# Editing a minibinder against a DUF7700 domain-containing protein

Target, a DUF7700 domain-containing protein: MRENIVSQGKNFQVGGVELHVDNRSLDNDGGPSVRVFGDVDGKSVQLLRFDCFRKNPHYHYDPAGKNDMHLIDETSILDSVSWTIEQLGNNLPDMIRTSGYHDVADNVDQAAIALILSEVETFMLAD

Starting binder: GEEALAERLREEFLERVREGRGYYAVLDVVGSELSREQIEAFARNAREDRRALREAPSEEERERRAEEIARRILRPGA

This is the structural model for those sequences.
């Protein structure tokens, strides 16, 4: 058995954040992942990460700091990706505030993000 | 006109749902023609709408729910 990882991740600079979409592998688990970066005092900081893994889907608030991890309550990659897209399109400022980055959250442009979510979802589900 | 855009949005949304595409796919076609406020309203309804489409027990029910969603999207601002 093997995973063919031939493509690099894809970055979307949109709506006041950067979304880095990639596939991650860990031992016997893996799947599509989205990392959300924001500008904090001139530095790119990872604010959130969604790991839509086959076995243990989860997401992290403030991965470089508190790294507050929560399970995604879904049982398939498709459903975990759908949940993640829902958060990106409708809940992103609140999640960024929960990560502790209020200024970034205040400047999120939900409309701009919504315009690219179909592409994000398609890339996450591509093999 | 505005009525033609609303009808095109409805048609494109229903076609994407029939194709098994995600809720946001319609914006690939019509997004550049919508105002910021229209896109935000579309996104604001997405959580409930995507859940309703995902949880539909049959293709027939999913299409019925999609029709209801499309009619709401087509309404002028309330």
């Amino acid at each position: 058995m093997r995973e063919n990882i031939v493509s690099q991740g894809k970055n979307f600079q949109v709506g006041g954040v950067e979304l880095h979409v990639d596939n991650r592998s860990l031992d016997n688990d893996g799947g599509p992942s989205v990392r959300v970066f924001g500008d904090v005092d001139g530095k790119s900081v990872q604010l959130l990460r969604f790991d839509c893994f086959r076995k243990n889907p989860h997401y992290h608030y403030d991965p470089a700091g508190k790294n507050d991890m929560h399970l995604i309550d879904e049982t398939s990659i498709l459903d975990s990706v759908s949940w993640t897209i829902e958060q990106l399109g409708n809940n992103l400022p609140d999640m960024i505030r929960t990560s502790g980055y209020h200024d970034v959250a205040d400047n999120v442009d939900q409309a701009a993000i919504a315009l690219i979510l179909s592409e994000v979802e398609t890339f996450m589900l591509a093999d | 006109g505005e009525e033609a855009l609303a009808e095109r949005l409805r048609e494109e949304f229903l076609e994407r749902v029939r194709e098994g595409r995600g809720y946001y796919a319609v914006l690939d076609v019509v997004g550049s023609e919508l105002s910021r406020e229209q896109i935000e309203a579309f996104a604001r309804n997405a959580r409930e709408d995507r859940r309703a489409l995902r949880e539909a027990p049959s293709e027939e029910e999913r299409e019925r729910r999609a029709e209801e969603i499309a009619r709401r999207i087509l309404r002028p601002g309330a």

All structures and binding effects here are computed predictions, not measurements.

## Design 1

R21K + Y24T + R50A is predicted to make the starting binder, our current lead, bind far worse. No reliable pose emerges. In the lead, Y24 rests against target I85, L117 and S118, while R50 hydrogen-bonds to target S82 and pairs with E121. Shortening both side chains plausibly strips away these interactions. Binder R21 only grazes the target.

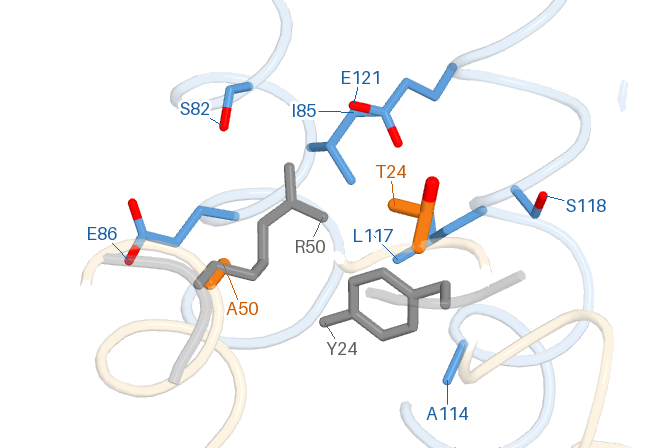
Y24T + R50A overlaid on the lead's pose, with old side chains gray, new ones orange, and target residues, including S82, I85, L117 and E121, blue. Dashes in these pictures mark polar contacts in a single prediction; the text goes by what most predictions agree on, which may be fewer bonds.

## Design 2

Applied to the current lead, A25G + L27F + E40F is expected to strongly disfavor binding, leaving no dependable placement. Binder L27 fits against target A114 and L115, where phenylalanine may be too bulky, and glycine may loosen the binder's second helix. Removing E40's negative charge from beside target D109 does not rescue the combination.

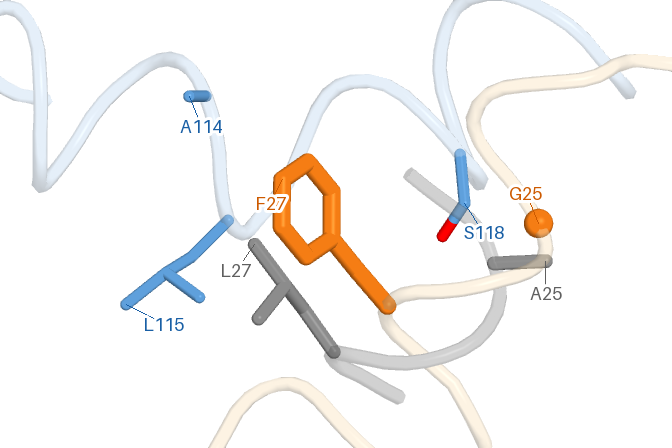
A25G + L27F beside target A114, L115 and S118.

## Design 3

Our model suggests that A25G + L27R + R36E greatly hinders recognition of the target. The new pose is uncertain, but the old contacts suggest two problems: arginine brings charge to the target's nonpolar A114 and L115, and glutamate turns a salt bridge with target D109 into likely repulsion.

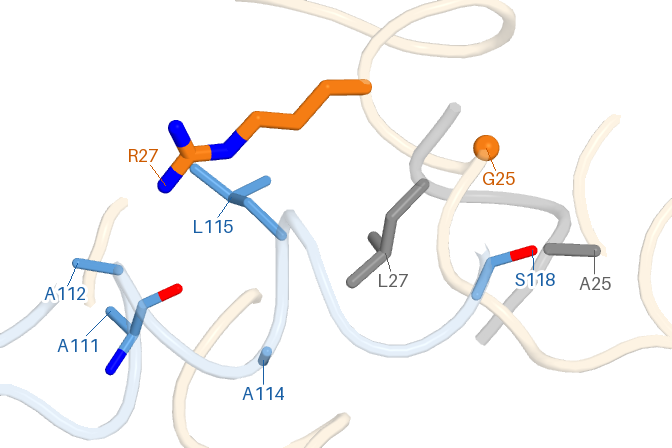
A25G + L27R overlaid on the lead's pose near target A114, L115 and S118.

## Design 4

Y24F + G31A + I39L makes predicted binding far worse, with no convincing complex. Binder G31 skims target L115, and binder I39 lies against A111 and L115. An added methyl group or altered branching could crowd this patch, though no edit is tested alone.

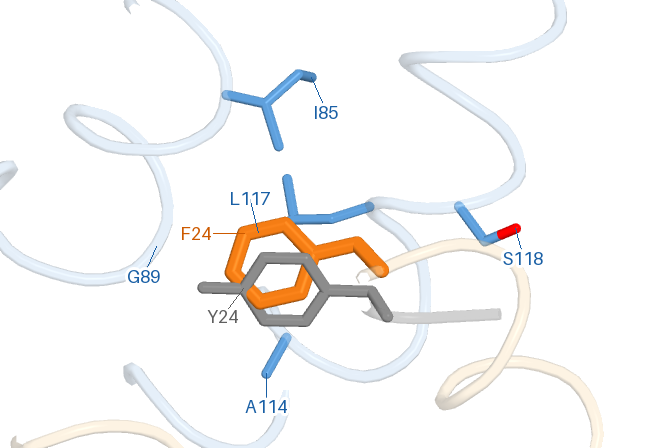
Y24F overlaid on the lead's pose near target I85, L117 and S118.

## Design 5

In the current lead, Y24R + L27M strongly disfavors modelled binding. No trustworthy pose results. Arginine probably suits the target's hydrophobic I85 and L117 less well than an aromatic ring does, and methionine's effect cannot be separated from that.

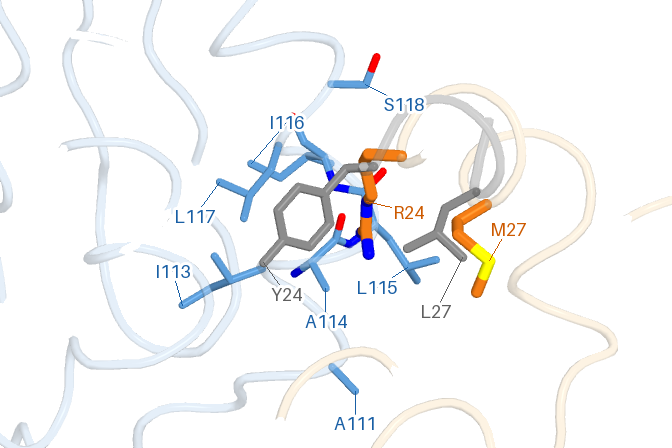
Y24R + L27M overlaid on the lead's pose near target A114, L115, L117 and S118.

## Design 6

Our model suggests that Y24F + E67R greatly enhances recognition, and this design becomes the current lead. Binder F24 keeps tyrosine's partners, target I85, L117 and S118, while position 67 has no lasting contact before or after.

The contacts alone therefore do not explain the gain. Losing the hydroxyl may make the ring easier to bury, and the charge reversal may complement the acidic target from a distance.

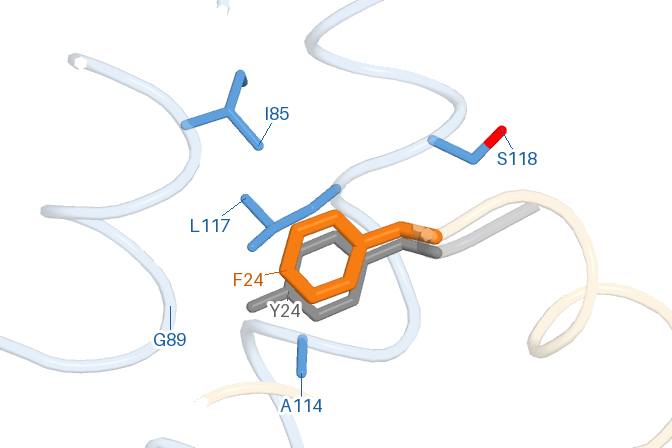
Y24F beside target I85, L117 and S118.

## Design 7

A25S + R47H is predicted to make binding far worse. Binder R47 leans on target E86, whereas H47 forms hydrogen bonds with E74, S82, W83 and E86. Binder residues 23 to 25 also gain backbone hydrogen bonds to target E121. However, binder L27 leaves target A114 and L115, and binder I39 leaves A111. The binder appears to shift, trading valuable hydrophobic packing for polar contacts.

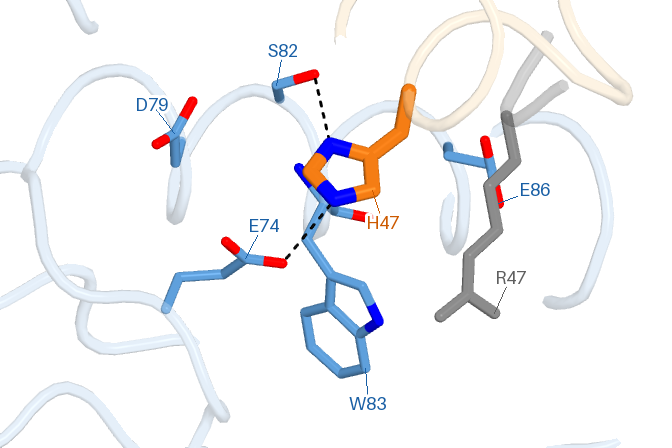
R47H among target E74, S82, W83 and E86.

## Design 8

Applied to the current lead, D28T + R47Y strongly disfavors computed binding. Binder T28 preserves the hydrogen bond to target S118, and Y47 keeps contact with target E86 while adding W83. Binder F24 also reaches target A114. These contacts leave the decline unexplained.

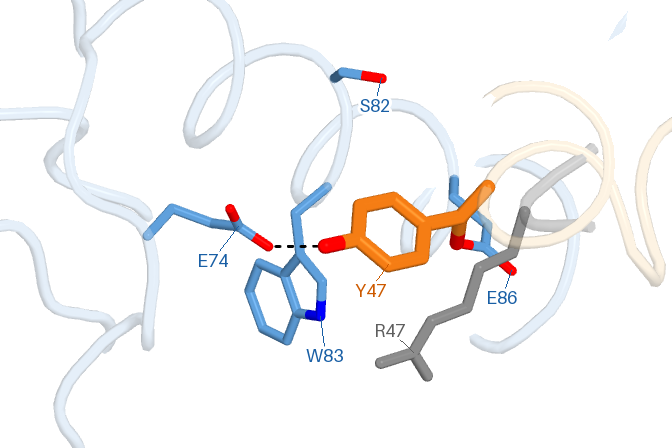
R47Y near target E74, S82, W83 and E86.

## Design 9

The model indicates that F24Y + D28E hinders recognition. The binder's ring keeps its partners and adds target A114, while E28 still hydrogen-bonds to target S118. The result fits a cost for burying tyrosine's hydroxyl, although the longer acidic side chain could also be responsible.

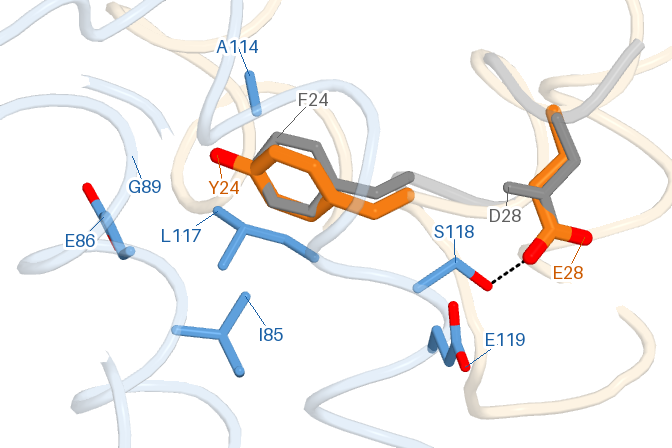
F24Y + D28E beside target I85, A114, L117 and S118.

## Design 10

With D28G + R36E + A43I, the binder is expected to bind far worse, and its placement becomes unclear. The edits remove the side chains that bond to target S118 and D109. Binder A43 lies just within reach of target G89, N90 and A114, where isoleucine may not fit.

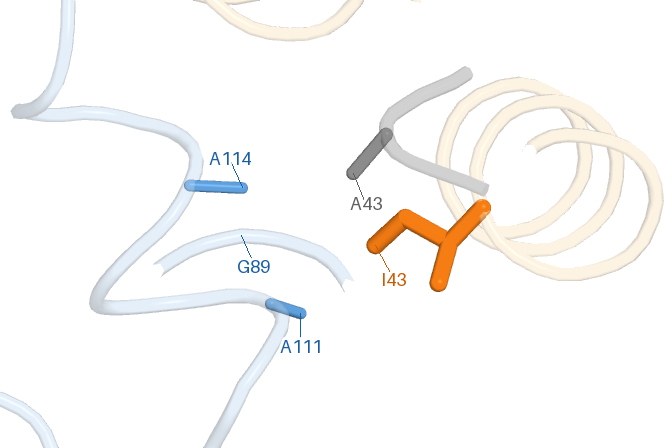
A43I facing target G89, A111 and A114.

## Design 11

Added to the current lead, A25L + L27I + R50L is predicted to strongly disfavor binding. No reliable complex forms in the model. Leucine cannot reproduce binder R50's hydrogen bond to target S82 or its salt bridge, now with E86. Isoleucine's branching may also disturb the fit against target A114 and L115.

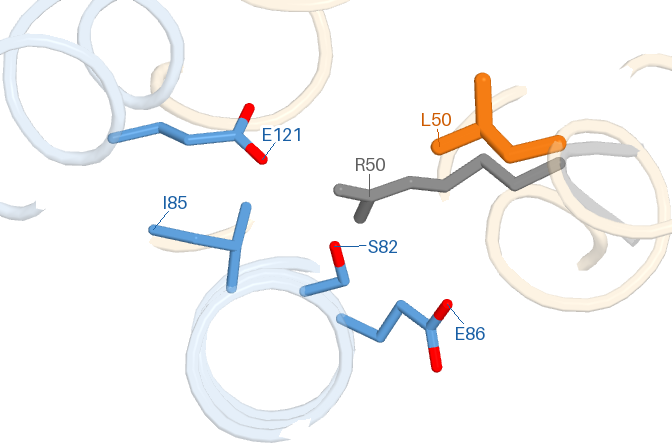
R50L overlaid on the lead's pose near target S82, I85, E86 and E121.

## Design 12

Our model suggests that D28A + S32G + R47H enhances recognition, so all three edits join the current lead. Binder H47 keeps arginine's packing against target E86 and adds a hydrogen bond to it. Binder R50 exchanges its hydrogen bond to target S82 for a salt bridge with D79. Binder A28 gives up the bond to target S118, and position 32 still makes no steady contact.

R47H also appears in design 7, so its value probably depends on the accompanying edits. Here the hydrophobic packing survives.

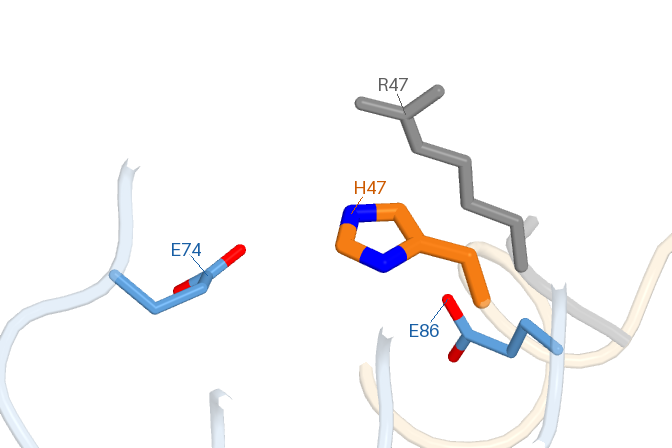
R47H beside target E74 and E86.

## Design 13

F24Y + R54L makes modelled binding far worse. Leucine loses binder R54's salt bridge with target D79. Binder residues 23 to 25 gain backbone hydrogen bonds to target E121, while L27 loses target A114 and R36 loses target D109 and A111. As in design 7, an apparent shift toward E121 accompanies lost packing.

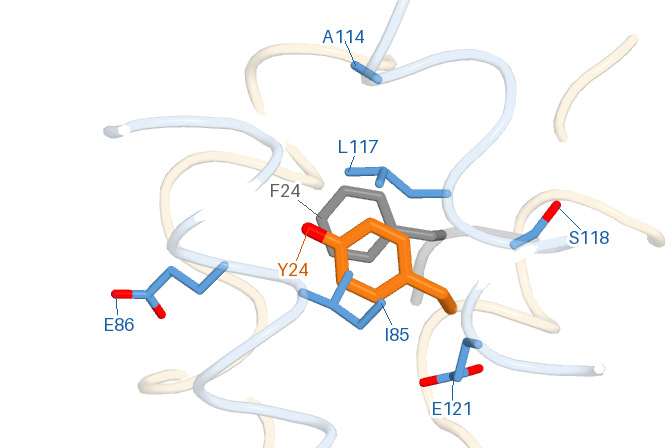
F24Y near target I85, L117, S118 and E121.

## Design 14

Applied to the current lead, R44S + R50H strongly disfavors predicted binding. Binder H50 merely brushes target S82, losing arginine's salt bridges with D79 and E86, and binder H47 loses its hydrogen bond to E86. At binder position 44, a backbone hydrogen bond replaces packing against target N90. Histidine, shorter and mostly neutral, seems unable to span the two acids.

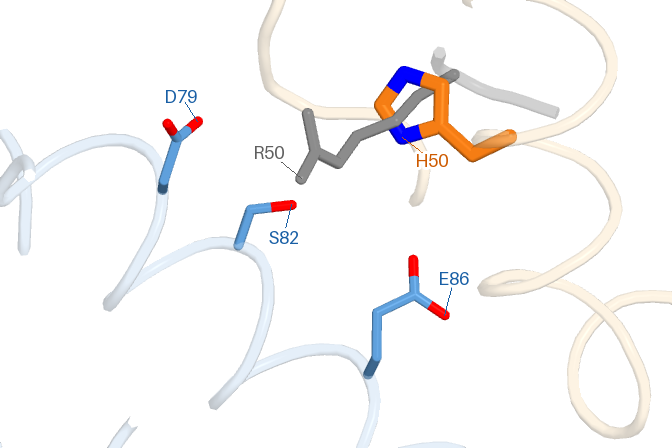
R50H facing target D79, S82 and E86.

## Design 15

The model suggests that R36E + A46P + H47R greatly hinders recognition, with no credible pose. Proline may distort the binder's third helix beside target E86, where binder H47 had formed a hydrogen bond. Binder E36 again risks repelling target D109.

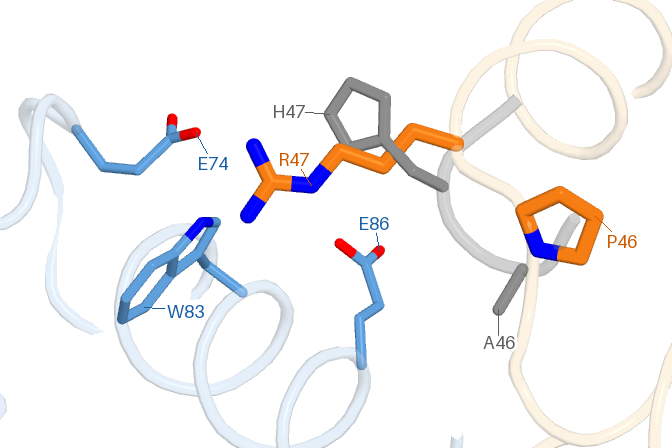
A46P + H47R overlaid on the lead's pose near target E74, W83 and E86.

## Design 16

R21Y + F24D + A28M is computed to make binding far worse, leaving the pose unresolved. Aspartate replaces the binder's ring with a charge beside target I85 and L117, a likely penalty. The other edits may disturb binder R21's packing against target L78 or crowd L115 and S118.

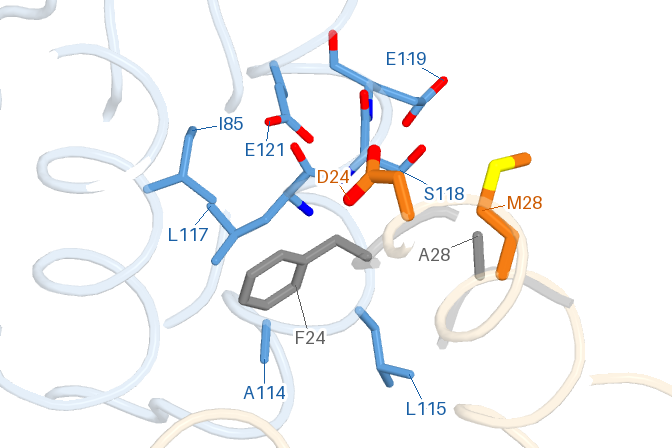
F24D + A28M overlaid on the lead's pose near target I85, L115, L117 and S118.

## What this target wants

The best overall is design 12, which carries Y24F + D28A + S32G + R47H + E67R and is predicted to bind far better than the start, with a confidently modelled interface.

Final binder: GEEALAERLREEFLERVREGRGYFAVLAVVGGELSREQIEAFARNAHEDRRALREAPSEEERERRAREIARRILRPGA

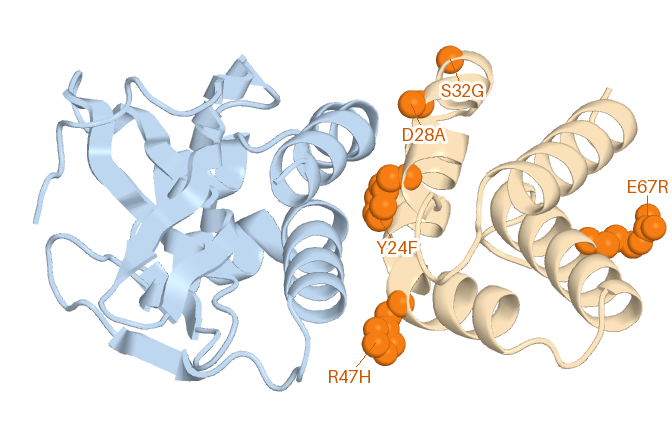
The final complex, with the target pale blue, the binder pale orange and side chains that differ from the start as orange spheres.

The predictions favor a hydrophobic center: phenylalanine at binder position 24 against target I85 and L117, with aliphatic binder L27 and I39 covering target A111, A114 and L115. Small binder A43 fits against target G89, and alanine is tolerated at position 28.

Around this center, they favor long, positive side chains facing the target's acids. Binder R36 pairs with D109, R50 with D79 and E86, R51 with E74, and R54 with D79. Binder H47 supplies a hydrogen bond to target E86, and binder R44 rests on N90.

Because every design combines edits, single-position lessons remain inferences. The predictions argue against charges at binder positions 24 and 27, removing the salt-bridging arginines, placing proline in the third helix, and gaining hydrogen bonds at the expense of hydrophobic packing.